# An antibody Fv against the helical face of a DUF2795 protein

A phenylalanine on a loop marks one edge of this site on a bacterial DUF2795 domain-containing protein. Beside it, helices present a hydrophobic patch of methionine, valine and isoleucine, bordered by a polar rim. All the structures and binding effects described here are computed, and none has been measured in the laboratory.

Target: MSDELLDQAMLFEVVENQLADNYPKQVTETLMRLRMTGHSREEAIELIACALAPEMIDVIEHQQSFNLDRYAGHLAQLPETPWLTDEE

Starting Fv: VH: EVQLVESGGGLVQPGGSLRLSCVASGLTFEGYAMSWVRQAPGKGLEWVSAIIPDILLIYYSDSVKGRFTISRDSSMNTLYLQMDSLRVEDTAVYFCARSPISARGRLFFIVDPFDYWGQGTLVTVSS VL: QSVVTQPPSVSAAPGQKVTISCSGGSFIGGGNYVSWYQQLPGTAPKLLIYDNNKRPSGIPDRFSGSKSGTSATLDITGLQTGDEADYYCGTGDDSLNSAVFGGGTKLTVL

A model of the two together, with the target as the first chain:
Amino acid sequence: MSDELLDQAMLFEVVENQLADNYPKQVTETLMRLRMTGHSREEAIELIACALAPEMIDVIEHQQSFNLDRYAGHLAQLPETPWLTDEE
Amino acid sequence: EVQLVESGGGLVQPGGSLRLSCVASGLTFEGYAMSWVRQAPGKGLEWVSAIIPDILLIYYSDSVKGRFTISRDSSMNTLYLQMDSLRVEDTAVYFCARSPISARGRLFFIVDPFDYWGQGTLVTVSS
Amino acid sequence: QSVVTQPPSVSAAPGQKVTISCSGGSFIGGGNYVSWYQQLPGTAPKLLIYDNNKRPSGIPDRFSGSKSGTSATLDITGLQTGDEADYYCGTGDDSLNSAVFGGGTKLTVL
């Protein structure tokens, strides 16, 4: 689904842009937390991308405003990803 | 009263740097894509870079990739273009422009139309 | 192809009609929408036509656009001296996730 409009490289690039801009600040905070709890930087970026993907789809495909509160809520749950119910 | 106003152009030597700004009033960047488009003297329009400011999705034309950096302020009303390693062929009037976000055709989200344009700011790269 | 081609110039008398073409195989024929921009001397471009054939508010109906195959056209009827400008088509470049413009057409009203 998301892989036709969003690929993994695009998601990682956006996460890196968010880190470089320090916005939303929750991305940097989440990266630090995941690394302190045993994830490599690469693994942490992959996990953050899982929270980012549905938000980018809403902005791009559904023309919705970026939902920072939902994004931040999902970031706080990482490494758990319960919002990805269609993980198959 | 809708305006996009560019500033920061000027004369610079090859290899130099400039930072352009585009300030919006009466319109929002939220929910839109913002672009820089340039026009060399006597030449046509060339798209340079775009950003979806809400999510920081960013694209560059091949001619500027690695040398230019698009960004915006956290209040979503000022767009920036940091231009490094400037070349003579970068000489142009630089416009900022707004477009809707759309996943249609084969474009992912950089779309025509550019519905609002600034007046432009001139960058001259000359020794 | 990344090149979108327009005739470099067209001319006609006041009251007449002109047609400006815009062609670019994979870009225009690939389902991408075409837009048209008017640039009066010394000014920024202005959107005339979007989504192939739609006019924004304030653009008179003597400006019309169409798309067929790998080509798009802008028709201007009832030419006025104030229409003397450069005209650009714009469309997407699906290979680069970017916008691309035609080379521009200078309209002279004789």

Numbering runs sequentially along each chain. Antibody residues are marked VH or VL, and each mutant is made from and compared with the incumbent, the best design so far.

At the start, CDR-H2 supplies most of the interface. VH Asp54 and Ile55 meet that phenylalanine, target Phe66, while VH Leu56 lies along the rim and VH Leu57 covers target Met10 and Val14. CDR-H3 adds hydrophobic contacts, and the framework's VH Arg72 forms a salt bridge with target Asp21.

## The polar rim and the hydrophobic patch

Lysine in place of VH Leu56 is predicted to weaken binding sharply. The leucine rests against target Asn17, Gln18 and Asp21, with its backbone hydrogen-bonded to Asn17, whereas the mutant cannot be placed reliably. Lysine might seem a natural partner for Asp21, but the rim apparently prefers a compact, nonpolar neighbour here.

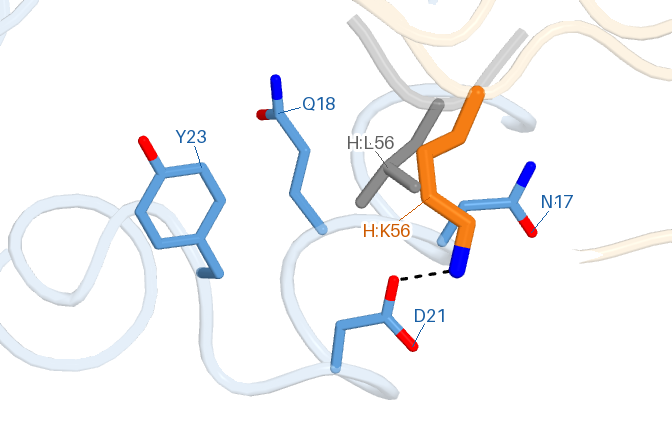
Lysine in place of VH Leu56 near target Asn17, Gln18 and Asp21, with the old side chain gray, the new one orange and target residues blue. Dashes in these pictures mark polar contacts in a single prediction; the description keeps to bonds found in a majority of the models.

With isoleucine in place of VH Ala103, the mutant ranks about level with the incumbent. Alanine contacts target Leu5, while isoleucine meets Ile60 and Glu61 instead. The exchange seems an even one, and alanine stays.

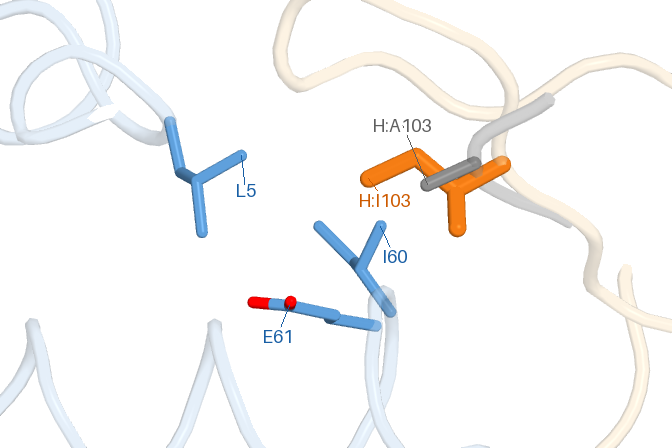
Isoleucine in place of VH Ala103, with target Leu5, Ile60 and Glu61.

Tyrosine in place of VH Leu57, together with asparagine in place of VH Ser102, is expected to enhance affinity. The ring keeps leucine's contacts with target Met10 and Val14 and extends to Met56 and Ile60, while the asparagine gives up serine's glancing contact with target Gln63. Nearby, VH Ile52 and Ala103 settle against target Ile60, and the VH Ile55 backbone gains a hydrogen bond to target Gln18. Fuller coverage of the patch may explain the gain, though neither mutation is tested alone. Both carry forward.

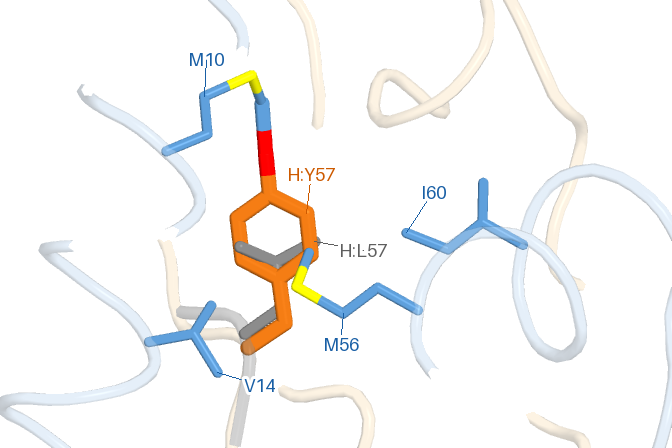
Tyrosine in place of VH Leu57, with target Met10, Val14, Met56 and Ile60.

The next mutant has glutamate in place of VH Asp54, leucine in place of VH Tyr57 and phenylalanine in place of VH Tyr59, and it ranks higher. Glutamate still lies against target Phe66 and now hydrogen-bonds to its backbone, plausibly thanks to the extra methylene. The restored leucine holds target Met10, Val14 and Met56 but not Ile60, and the phenylalanine grazes Met10 where tyrosine had no lasting partner.

VH Ile52 also eases away from target Ile60, and the bond from VH Ile55 to target Gln18 disappears. The new hydrogen bond may outweigh these losses, but the credit belongs to the trio, which passes into the new incumbent.

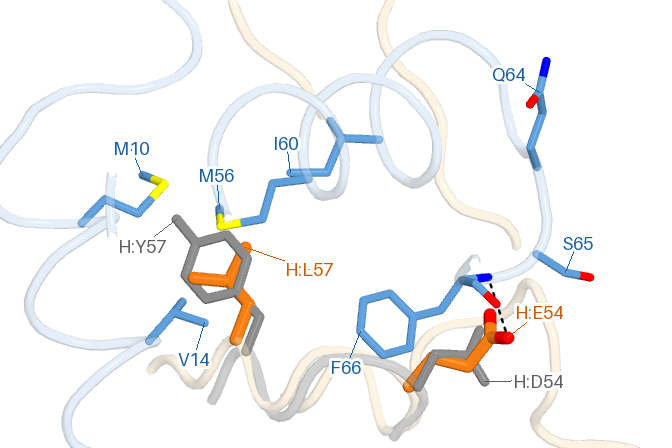
Leucine in place of VH Tyr57 and glutamate in place of VH Asp54, with target Met10, Val14, Met56, Ile60 and Phe66.

## The tip of CDR-H2

Leucine in place of VH Glu54, with tyrosines in place of VH Leu56 and Leu57, is expected to reduce affinity greatly. The original residues span the site from target Phe66 to the rim and Met10, and the mutant yields no trustworthy complex. Tyrosine has already been accommodated at VH position 57, so suspicion falls on the lost glutamate hydrogen bond or a bulky ring at the rim.

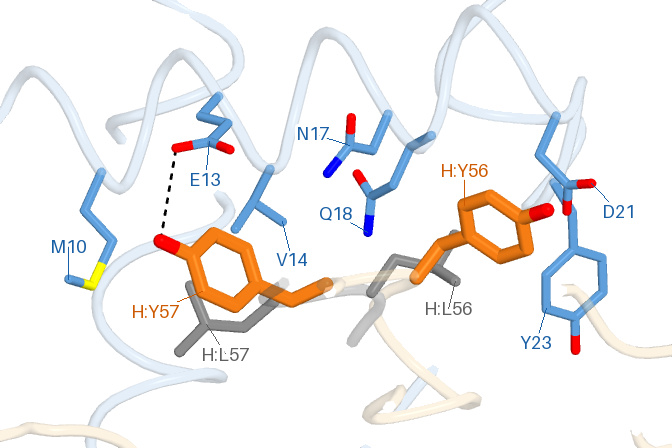
Tyrosines in place of VH Leu56 and Leu57, with target Met10, Val14, Asn17, Gln18 and Asp21.

Isoleucine in place of VH Leu56 ranks lower. It keeps the backbone hydrogen bond to target Asn17 and the contacts with Asn17 and Asp21, but loses Gln18. The two side chains are isomers, which suggests that shape matters as well as hydrophobicity: branching next to the backbone seems to fit less well.

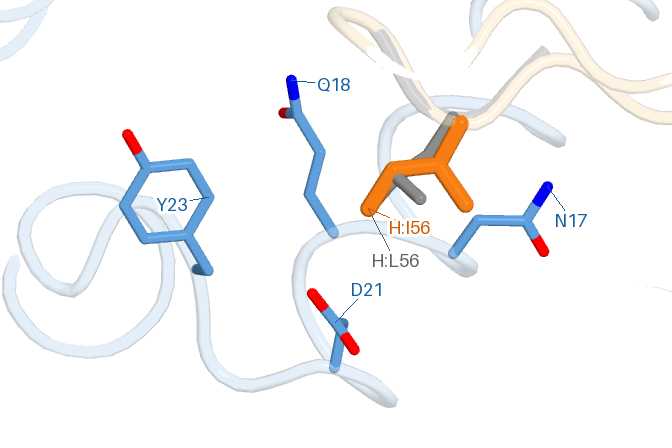
Isoleucine in place of VH Leu56, beside target Asn17, Gln18 and Asp21.

Serine in place of VH Leu56, aspartate in place of VH Ile58 and leucine in place of VH Ile101 are together predicted to weaken binding severely. In the incumbent, VH Ile58 brushes target Asn17, while VH Ile101 leans on target Ile60 and hydrogen-bonds through its backbone to Gln63. The mutant has no dependable binding geometry. Losing leucine's cover of the rim is a plausible cause, although the other mutations may contribute.

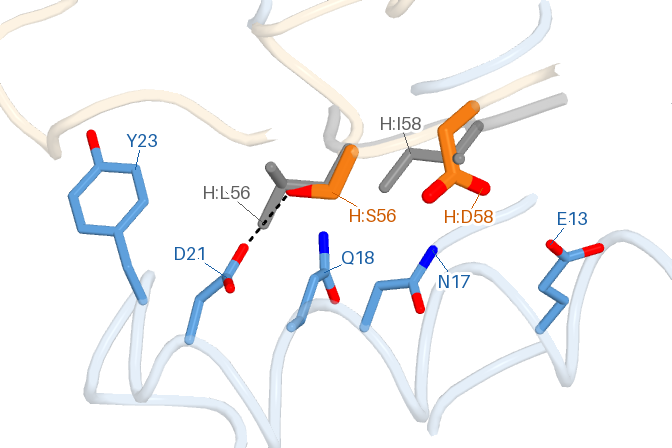
Serine in place of VH Leu56 and aspartate in place of VH Ile58, with target Glu13, Asn17, Gln18 and Asp21.

With aspartate in place of VH Ile55, the mutant ranks far lower. The isoleucine nestles among target Met56, Val59, Ile60 and Phe66, and without it no convincing complex emerges. A carboxylate there would have to shed its water with no opposite charge to compensate, which probably explains the result.

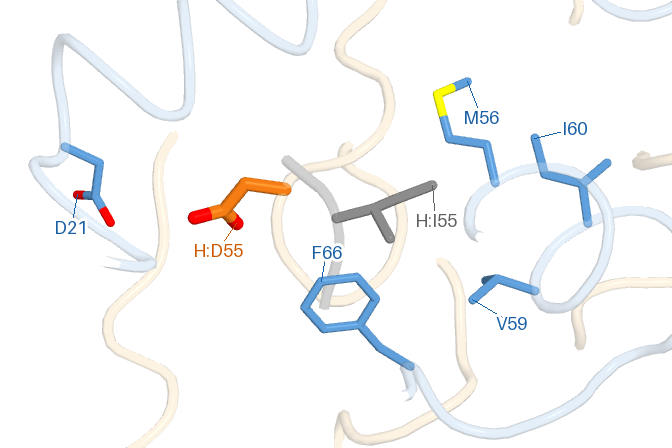
Aspartate in place of VH Ile55, laid onto the incumbent's pose, with target Met56, Val59, Ile60 and Phe66.

Combining asparagine in place of VH Leu56, valine in place of VH Ile101 and leucine in place of VH Ile110 is expected to reduce affinity steeply. The mutant's position on the target is uncertain. VH Ile110 has no regular target partner to lose, and valine only shortens the side chain facing target Ile60. A polar replacement for the rim leucine is therefore the likeliest cause, though it is not isolated.

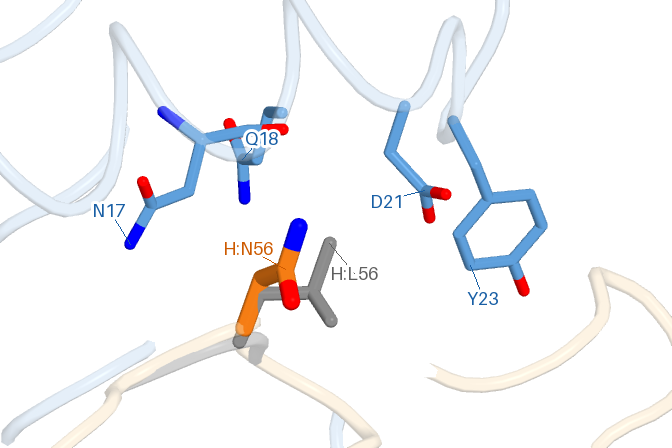
Asparagine in place of VH Leu56, with target Asn17, Gln18, Asp21 and Tyr23.

## The outer contacts of CDR-H1 and CDR-H3

Methionine in place of VH Glu30 leaves predicted binding essentially unchanged. Glutamate touches and hydrogen-bonds to target Ser65, whereas methionine finds no consistent partner. A bond at the edge of an interface competes with water, so this one may be worth little. The incumbent stays.

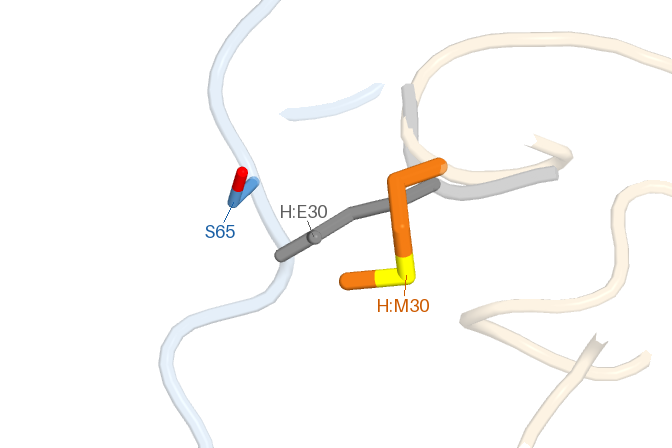
Methionine in place of VH Glu30, near target Ser65.

Isoleucine in place of VH Arg106 ranks about the same as the incumbent. A faint contact with target Leu5 gives way to packing against Glu4. Neither seems decisive, and the mutation is not kept.

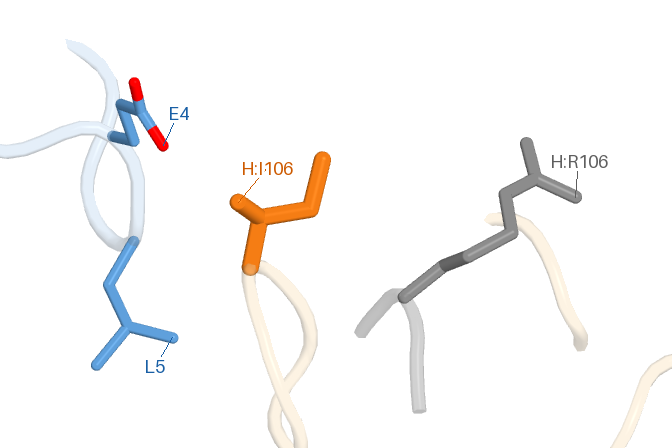
Isoleucine in place of VH Arg106, with the incumbent laid onto the new pose beside target Glu4 and Leu5.

## The flanks of CDR-H2 and their neighbours

A mutant with proline in place of VH Glu54, glycine in place of VH Leu57 and histidine in place of VH Ala103 ranks much lower. No reliable arrangement is found, so only the old contacts offer clues. Proline cannot reproduce glutamate's bond to target Phe66, glycine removes the side chain covering target Met10, Val14 and Met56, and histidine may crowd target Ile60. Proline and glycine could also reshape the loop.

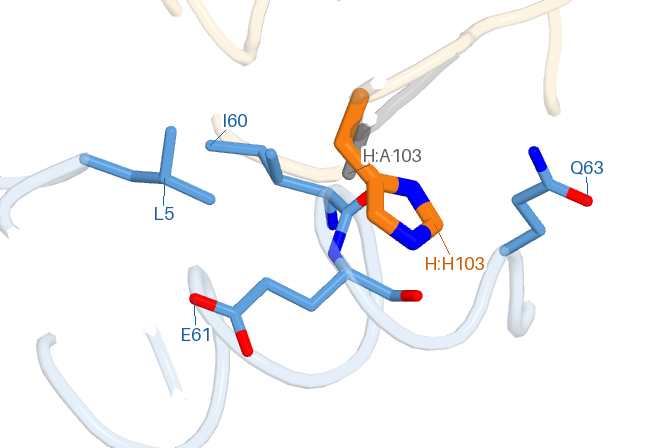
Histidine in place of VH Ala103, laid onto the incumbent's pose, with target Leu5, Ile60, Glu61 and Gln63.

Aspartate in place of VH Leu56, glycine in place of VH Ile58 and valine in place of VL Asn97 are predicted to weaken binding drastically. The latter two positions only skim target Asn17 and Met10, respectively, in the incumbent. The mutant cannot be positioned with any certainty, but trading the rim leucine for a negative charge near target Asp21 is a reasonable suspect.

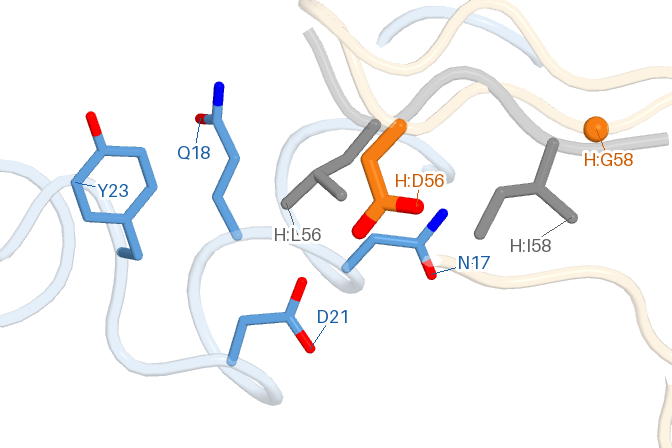
Aspartate in place of VH Leu56 and glycine in place of VH Ile58, with target Asn17, Gln18 and Asp21.

With aspartate in place of VH Glu30, isoleucine in place of VH Leu57 and histidine in place of VH Phe59, the design ranks far lower. Aspartate loses target Ser65, isoleucine keeps target Val14 and Met56 but trades Met10 for Ile60, and histidine drops the light touch on Met10. Elsewhere, VH Ile55 leaves target Ile60 and picks up Leu52 and Glu55, while VH Leu107 meets target Leu11. This looks like a less favorable seating of the loop, with no single mutation clearly responsible.

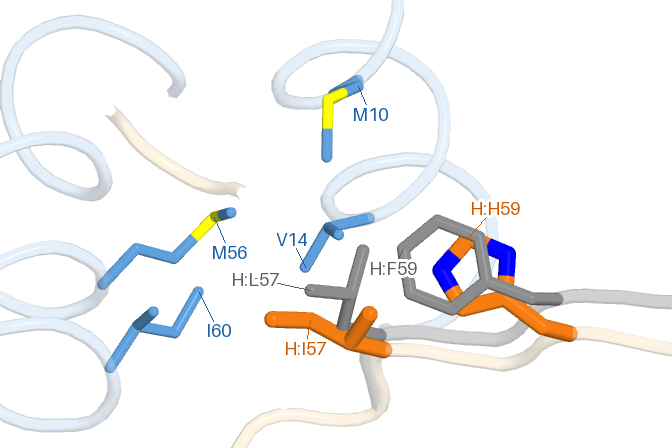
Isoleucine in place of VH Leu57 and histidine in place of VH Phe59, with target Met10, Val14, Met56 and Ile60.

Tryptophan in place of VH Ile52 is predicted to strengthen binding greatly. Isoleucine only grazes target Val59 and Ile60, whereas the indole lies against both and against Met56, probably filling underused space over the patch. VH Ile55 shifts from target Val59 and Ile60 to Val14 and regains its backbone bond to Gln18. VH Ile101 picks up target Val59, and VH Leu56 releases target Gln18, so that particular leucine contact appears dispensable here. This mutant becomes the incumbent.

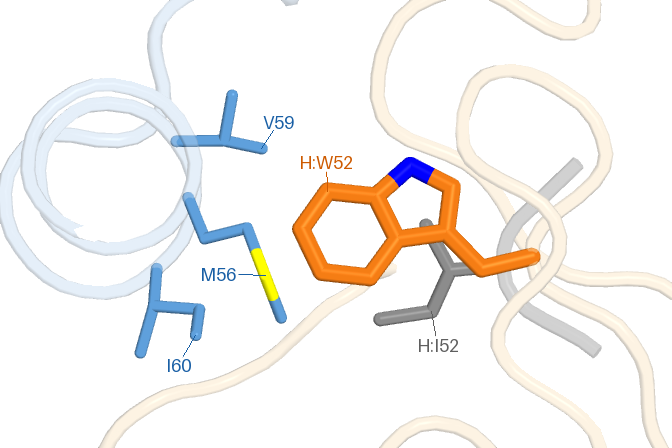
Tryptophan in place of VH Ile52, with target Met56, Val59 and Ile60.

Glutamine in place of VH Ile58 is expected to reduce affinity sharply. Both side chains make only marginal contact with target Glu13 and Asn17, so their own contacts do not explain the drop. The VH Ile55 backbone does lose its bond to target Gln18, hinting that VH Ile58 helps hold the loop in shape. Isoleucine stays.

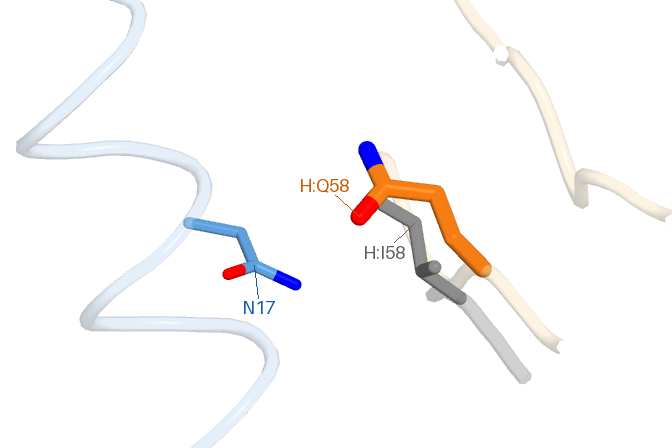
Glutamine in place of VH Ile58, near target Asn17.

## The interface as a whole

The best design overall carries VH Trp52, Glu54, Phe59 and Asn102. It ranks far higher than the start, and its interface is modelled with confidence.

Final Fv: VH: EVQLVESGGGLVQPGGSLRLSCVASGLTFEGYAMSWVRQAPGKGLEWVSAIWPEILLIFYSDSVKGRFTISRDSSMNTLYLQMDSLRVEDTAVYFCARSPINARGRLFFIVDPFDYWGQGTLVTVSS VL: QSVVTQPPSVSAAPGQKVTISCSGGSFIGGGNYVSWYQQLPGTAPKLLIYDNNKRPSGIPDRFSGSKSGTSATLDITGLQTGDEADYYCGTGDDSLNSAVFGGGTKLTVL

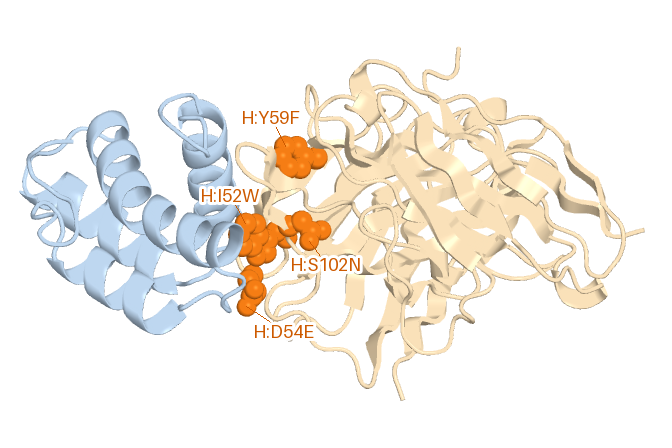
The final complex, with the target pale blue, the binder pale orange and side chains that differ from the start as orange spheres.

The predictions favor a hydrophobic CDR-H2 fitted closely to the helices. They call for a large aromatic, VH Trp52, over target Met56, Val59 and Ile60, and an aliphatic VH Ile55 among target Val14, Met56 and Phe66. At the rim they prefer VH Leu56, with the loop's backbone hydrogen-bonding to target Asn17 and Gln18. VH position 57 accepts leucine or tyrosine over target Met10 and Val14, and VH Ile58 is best retained despite its slight contact.

Around this core, VH Ile101 and Phe108 extend the hydrophobic cover, VH Arg72 pairs with target Asp21, and VH Met76 meets target Tyr23. VH Glu54 rests against target Phe66, though its hydrogen bond is absent from the final model. The single mutations at VH positions 30, 103 and 106 make little difference. What the predictions disfavor is charge at VH positions 55 and 56, even with an opposite charge nearby, and changes likely to disturb the shape of CDR-H2.